# Substitutions in a minibinder against a polyhydroxyalkanoic acid system protein

The target was a polyhydroxyalkanoic acid system protein from Gammaproteobacteria.

Target sequence: MIRGRLMSHIQIRRHHNMDEVHLRTMTEELGQKLKAKFGGEYHLEENIVHYTYHSADAKVSFNETTVSVDVKLGLLMMAFKGMIESEVNNYLDEHVT

Starting binder sequence: SRPAMLRQLEDDLMVDLFKKESKKAVKAEREVLRKIRKVEASGKGEAQKEKEIDKIIDAGEKVFREIQEEFDRKGREIRRYVRSLA

Structure prediction before any mutation:
């Protein structure tokens, strides 16, 4: 109820025909680019990059068929939801085949 | 090349805009959370707390919407400016 009013979510899923090496490279480069461009922090797990910038928490993951982007937006970052969603879609359009 | 230089200029201006607007949003979020914590720490009943917190969130959402609108407007101005240089 009130907690739902303090958060918003972006969920994007894309089918891919990429191999694991290509995907891992893509996700590692994404974390590096986000930190270089905006700041914040990221850390990598085998199939996941986690990125934090202020009250935004982003998780980019993949499996054999799908690249998944899940962004939790706290109150601060809700102001930028549309921009973030557009940038994520543009990035996936460019890099996921 | 000129197209690559213009894309870089647009990106730089948009990042600068985003960082400036993010700072405004941080200040607004800090105020919203401070007010909520004050209500939570009060001796009021739970129904009254919920009502007051809803009002605080409503006011905060308006401020964040205004920041979003400003960001979108200034972003359009930046893109228009860069396009005019092409």
């Amino acid at each position: 109820m009130i907690r739902g009013r303090l958060m918003s979510h972006i969920q994007i899923r894309r089918h891919h025909n990429m191999d694991e090496v290509h995907l891992r490279t893509m996700t590692e480069e994404l974390g590096q680019k986000l930190k270089a461009k905006f700041g914040g922090e990221y850390h990598l797990e085998e199939n996941i990059v986690h990125y934090t910038y202020h009250s935004a928490d982003a998780k980019v993951s993949f499996n054999e068929t799908t690249v998944s982007v899940d962004v939790k937006l706290g109150l601060l970052m809700m102001a930028f939801k549309g921009m973030i969603e557009s940038e994520v879609n543009n990035y996936l359009d460019e890099h996921v085949t | 090349s000129r197209p690559a230089m213009l894309r870089q200029l647009e990106d730089d201006l948009m990042v600068d805009l985003f960082k400036k607007e993010s700072k405004k949003a941080v200040k607004a979020e800090r105020e919203v959370l401070r007010k909520i914590r004050k209500v939570e720490a009060s001796g009021k009943g739970e129904a009254q707390k919920e009502k007051e917190i809803d009002k605080i969130i409503d006011a905060g959402e308006k401020v964040f919407r205004e920041i979003q609108e400003e960001f979108d407007r200034k972003g359009r101005e930046i893109r228009r400016y860069v396009r005019s240089l092409a």

All structures were computed, and every effect on binding is a prediction drawn from them rather than a measurement.

1. With p.Ile57Val, predicted binding stayed where it was. Ile57, in the binder's second helix, lay against target Arg5 and Leu6, and valine reached both despite being one carbon smaller. Binder Glu50 lost its contact with target Ile2 at no evident cost. The starting design remained the reference, the best design so far.

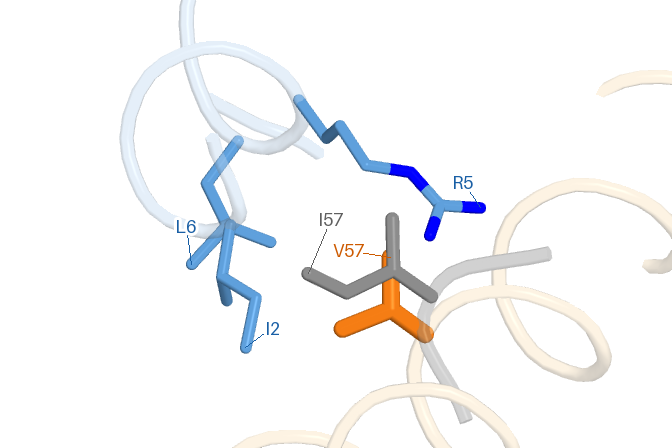
The p.Ile57Val site, with the old side chain gray, the new one orange, and target Ile2, Arg5 and Leu6 blue. The close-ups each come from a single predicted structure, whose polar contacts are dashed; the text goes by what most predictions agree on, which may be fewer bonds.

2. Together, p.Asp11Asn, p.Glu21Phe and p.Glu50Phe rendered the binder less potent in predicted binding. In its first helix, Asp11 had formed a salt bridge with target Lys37 and Glu21 had rested on target Phe80; in its second, Glu50 had touched target Ile2. The mutant could not be placed reliably on the target and was dropped. Losing the charge pair may have mattered, but either added ring could also have been responsible.

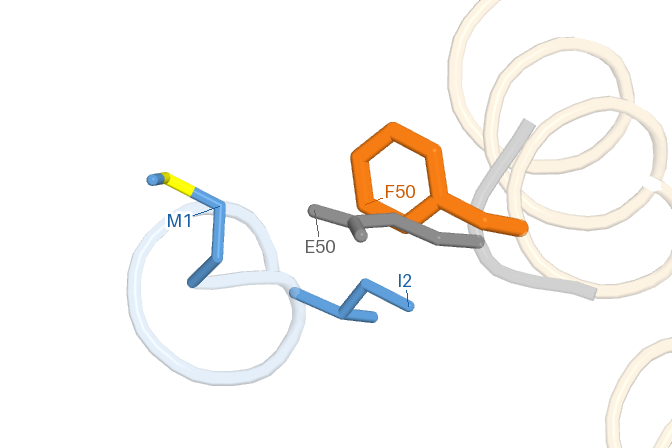
The p.Glu50Phe substitution beside target Met1 and Ile2.

3. There was reason to expect that p.Ile67Leu made binding stronger. Isoleucine at this second-helix position only grazed target Ala79 and Phe80, whereas leucine settled against target Leu76. Binder Ser22 and Ala25 gained contacts with target Met77 and Phe80, respectively, and binder Glu29 gained a hydrogen bond to target Ser55, although some packing elsewhere was lost. Moving the side-chain branch probably improved the fit to this hydrophobic surface. The mutant became the reference.

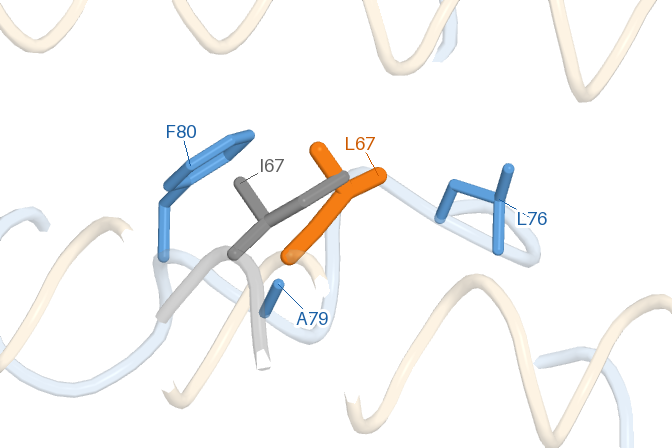
The p.Ile67Leu substitution with target Leu76, Ala79 and Phe80.

4. The p.Ser22Ala mutant was expected to bind about as well as the reference. Alanine gave up the hydrogen bond from this first-helix serine to target Tyr53 but still met target Met77. The hydroxyl therefore seemed to contribute little net benefit. Serine was retained.

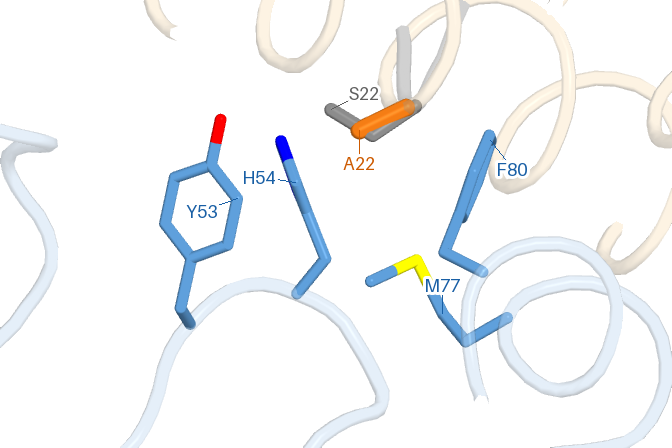
The p.Ser22Ala substitution among target Tyr53, His54, Met77 and Phe80.

5. When it came to p.Ala25Ile, predicted binding got far worse. The methyl group of Ala25, in the binder's first helix, had fitted against target Leu76 and Phe80. No dependable complex emerged with isoleucine, so crowding was only an inference: a branched side chain may have found no room where the proteins approached closely. Alanine stayed.

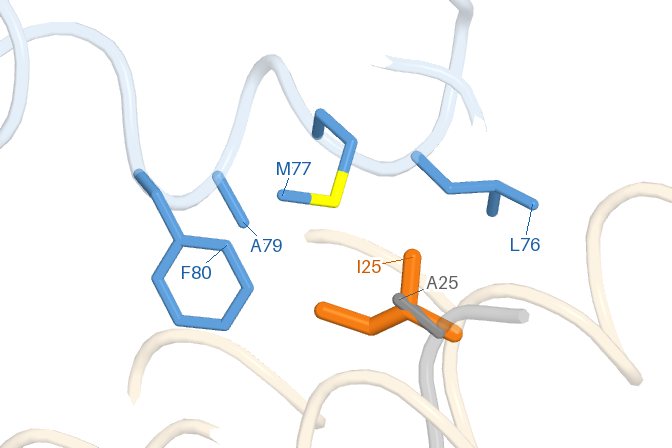
The p.Ala25Ile substitution with target Leu76, Met77, Ala79 and Phe80.

6. The p.Phe18Leu substitution was predicted to render the binder less potent at binding the target. This first-helix ring had contacted target Phe38, Tyr53, Met77, Phe80 and Met83, a cluster rich in aromatic and sulfur-bearing side chains. Leucine kept the hydrophobic character but presumably lacked the breadth to fill the site. Its own contacts were uncertain, and it was not adopted.

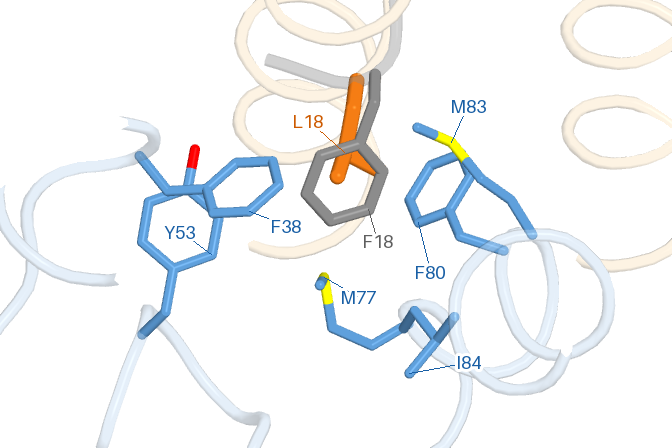
The p.Phe18Leu substitution amid target Phe38, Tyr53, Met77, Phe80 and Met83.

7. There was reason to expect that p.Ala25Asn, p.Ala28Val and p.Phe71Val together made binding much weaker. Binder Ala25 had sat against target Leu76 and Phe80, and Ala28, a turn further along, had brushed the same leucine. Phe71, in the binder's second helix, had covered target Phe80 and Met83. The mutant gave no trustworthy bound arrangement and was discarded. Crowding at position 25 was again plausible, but could not be separated from the other changes.

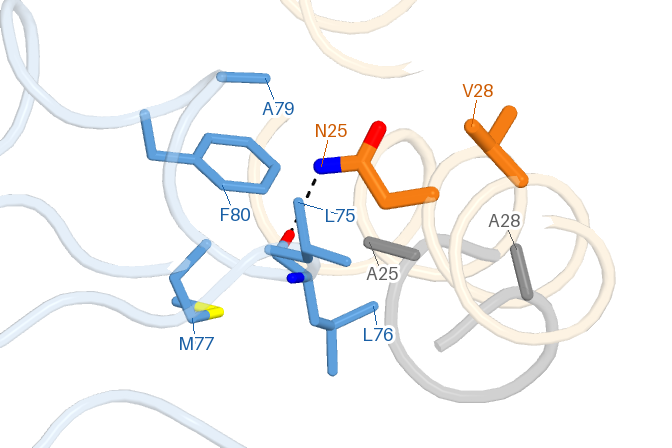
The p.Ala25Asn and p.Ala28Val substitutions near target Leu75, Leu76 and Phe80.

8. The p.Phe64Arg mutant was expected to bind far more tightly than the reference. Arginine preserved the contacts of this second-helix phenylalanine with target Met78 and Ala79 and added target Leu76. Binder Ala28 and Val63 also closed on that leucine, and binder Glu29 formed a hydrogen bond to its backbone. A flexible chain with a polar tip may have allowed closer seating than the rigid ring; no new salt bridge appeared. This became the reference.

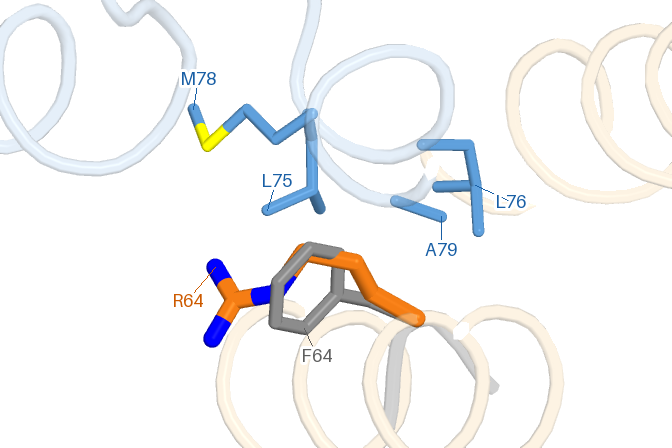
The p.Phe64Arg substitution with target Leu75, Leu76, Met78 and Ala79.

9. With p.Ser1Asn, p.Ser22Ala and p.Gln68Arg, computed binding stayed about where it was. The binder's first residue made no lasting target contact in either form. Ala22 traded the hydrogen bond to target Tyr53 for nonpolar contact and no longer reached target Phe80. In the second helix, Arg68 lay on target Ala79 as glutamine had, while binder Arg64 shifted from target Leu76 to Leu75. None of the substitutions was kept.

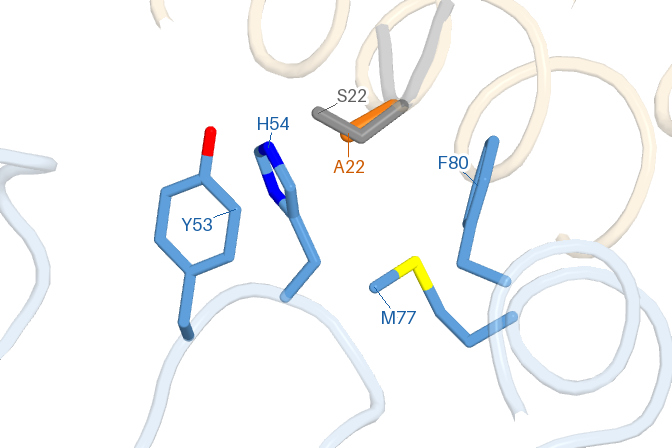
The p.Ser22Ala site in this mutant, with target Tyr53, His54, Met77 and Phe80.

10. The p.Gly75Arg substitution left the binder neither more nor less potent in predicted binding. Glycine, late in the second helix, had no persistent partner, whereas arginine extended to target Met83. This extra contact, probably peripheral, brought no clear gain, and the reference stood.

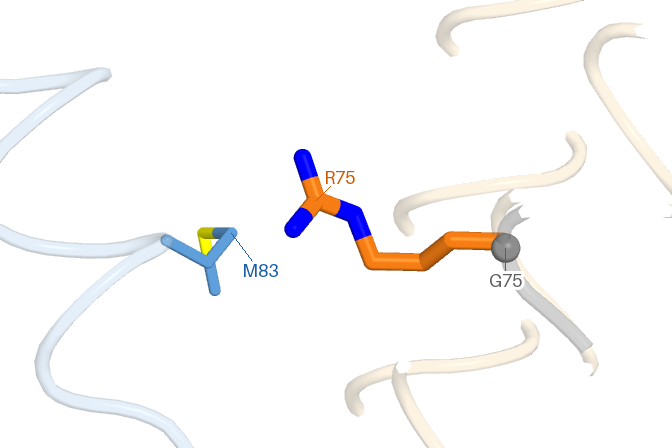
The p.Gly75Arg substitution beside target Met83.

11. There was reason to expect that p.Ser22Met made binding weaker. Methionine touched target Tyr53, His54, Met77 and Phe80, but the serine hydrogen bond disappeared and binder Phe18 parted from target Met77. Since alanine had shed the same hydrogen bond harmlessly, bulk that disturbed neighboring packing was the likelier cause. The mutant was set aside.

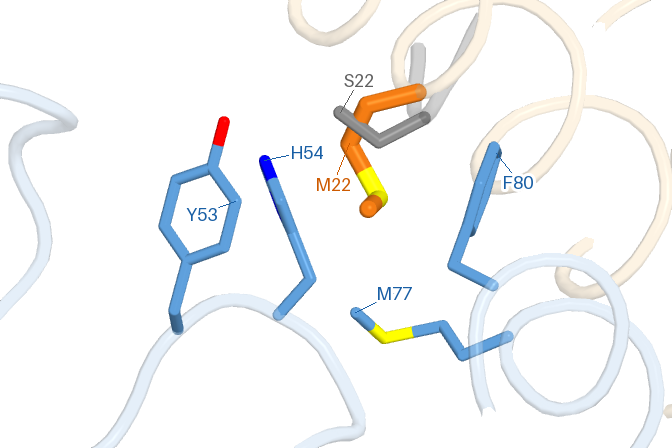
The p.Ser22Met substitution among target Tyr53, His54, Met77 and Phe80.

12. The p.Glu29Pro mutant was expected to bind less tightly than the reference. This first-helix glutamate had hydrogen-bonded to target Ser55 and the backbone of target Leu76, while lying against target Gly74 and Leu76. Proline kept only the packing with Leu76 and may also have strained the helix. Binder Val32 gained target Leu75, but binder Ala25 lost target Phe80. Glutamate was retained.

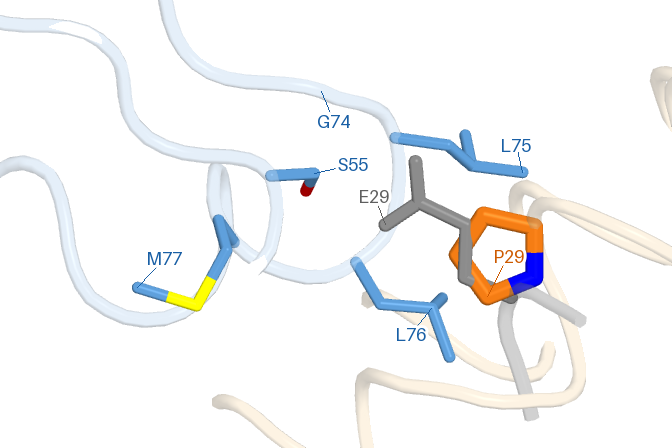
The p.Glu29Pro substitution with target Ser55, Gly74, Leu75 and Leu76.

13. When it came to p.Asp11Tyr, p.Ser22Met and p.Ala28Trp, modelled binding got worse. Tyr11 replaced the salt bridge to target Lys37 with simple packing, Met22 again spread onto target His54, and Trp28 met target Leu76 as alanine had. Binder Phe18 lost target Met77, binder Leu67 lost target Ala79, and binder Glu29 lost its bond to the target backbone. Methionine had been unfavorable alone, so the other substitutions could not be judged. None was carried forward.

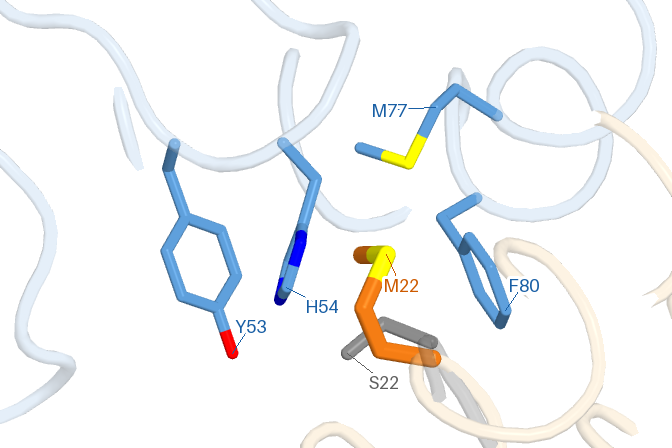
The p.Ser22Met site in this mutant, with target Tyr53, His54, Met77 and Phe80.

14. Tried alone on the reference containing Arg64, p.Ser22Ala rendered the binder neither more nor less potent in predicted binding. Serine had hydrogen-bonded to target Tyr53 and touched target Met77 and Phe80; alanine merely rested against the tyrosine. Small size again appeared to matter more than the hydroxyl. The reference was unchanged.

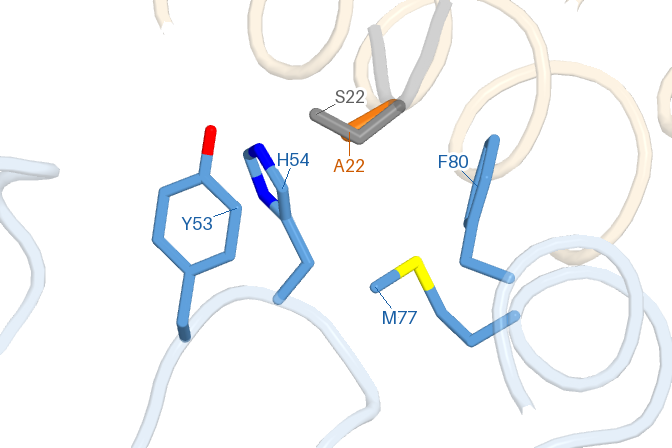
The lone p.Ser22Ala substitution beside target Tyr53, His54, Met77 and Phe80.

15. There was reason to expect that p.Gln8Glu, p.Asp11Glu and p.Arg64Gln made binding neither stronger nor weaker. Position 8, in the first helix, had no stable target contact before or after, and Glu11 preserved the salt bridge to target Lys37. Gln64 kept target Met78 and Ala79, exchanging contact with target Leu76 for a hydrogen bond to the backbone of target Leu75. A positive charge at position 64 thus seemed dispensable. The mutant was not adopted.

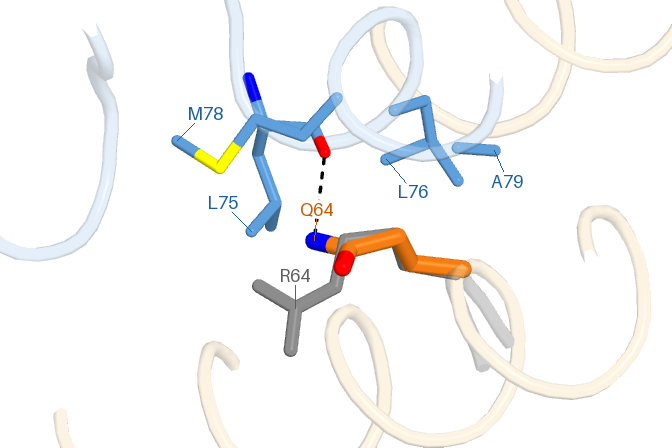
The p.Arg64Gln substitution with target Leu75, Leu76, Met78 and Ala79.

16. The mutant combining p.Asp16Glu, p.Val26Asn and p.Ile57Val was expected to bind more tightly than the reference. In the first helix, position 16 remained without a regular partner, and Asn26 lay against target His54 as valine had. Val57 kept target Ile2 and Arg5 but released target Leu6. Binder Ser22 gained packing with target Tyr53, while binder Leu67 drew back from target Ala79. These small shifts did not clearly explain the improvement, and no single substitution could be credited. All three passed into the new reference.

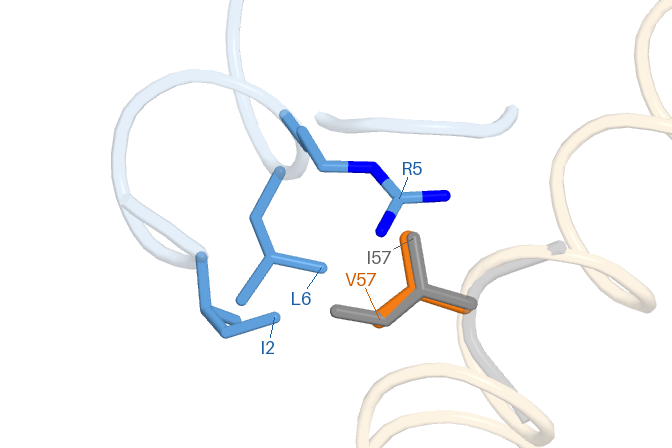
The p.Ile57Val site in this mutant, with target Ile2, Arg5 and Leu6.

17. With p.Arg64Gln, p.Leu67Phe and p.Phe71His, predicted binding stayed about where it was. Gln64 again left target Leu76 and bonded to the backbone of target Leu75. Phe67 reached target Leu76, whereas leucine had only skimmed target Ala79, and His71 preserved the contacts with target Phe80 and Met83. Binder Asn26 and Glu29 gained hydrogen bonds to target His54 and the Met77 backbone, respectively, but binder Ala25 and Ala28 lost target Leu76. Gains and losses may have cancelled, and the reference stood.

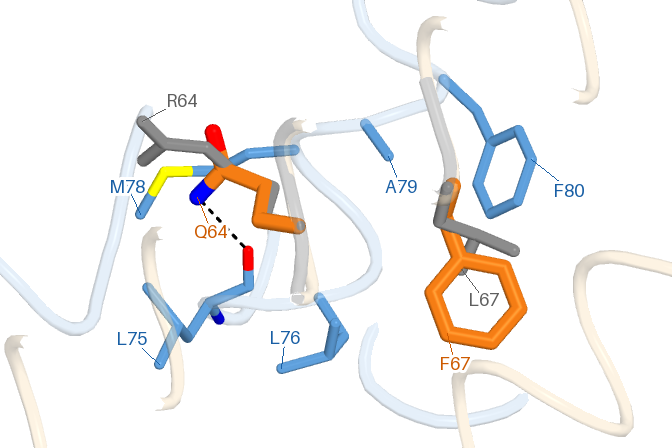
The p.Arg64Gln and p.Leu67Phe substitutions with target Leu75, Leu76, Met78, Ala79 and Phe80.

The best design was mutant 16, which carried p.Asp16Glu, p.Val26Asn, p.Ile57Val, p.Phe64Arg and p.Ile67Leu. Its interface was modelled with confidence, and it was predicted to bind far better than the starting design.

Final binder sequence: SRPAMLRQLEDDLMVELFKKESKKANKAEREVLRKIRKVEASGKGEAQKEKEIDKIVDAGEKVRRELQEEFDRKGREIRRYVRSLA

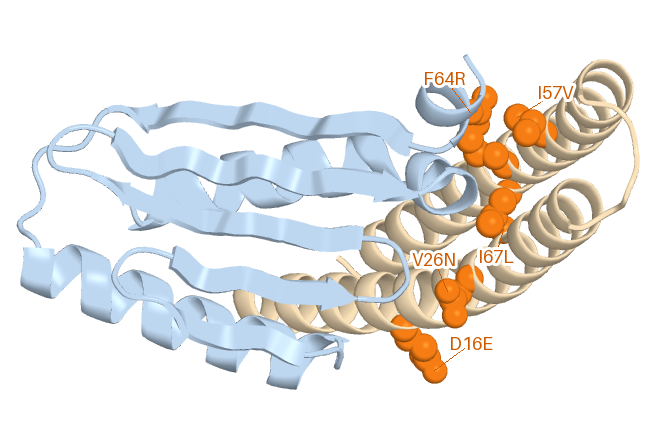
The whole final complex, with the target pale blue, the binder pale orange and the side chains that differ from the start as orange spheres.

The predictions favored a binder that fitted closely around the target's hydrophobic stretch from Leu75 to Met83. On the binder's first helix, this meant a broad aromatic ring at position 18, serine or alanine at 22, alanine at 25, and glutamate at 29 to hydrogen-bond with target Ser55 and the backbone around Leu76. On the second helix, leucine was preferred to isoleucine at 67, and arginine was strongly preferred to phenylalanine at 64. Glutamine at 64, phenylalanine at 67 and histidine at 71 were tolerated, though only tested in combinations.

Around this core, the favored design paired an acidic residue at 11 with target Lys37, and binder Asp54, Asp58 and Glu61 with target Arg5, although the worth of these salt bridges was never isolated. The predictions argued against extra bulk at 22 or 25, leucine in place of the ring at 18, and proline at 29.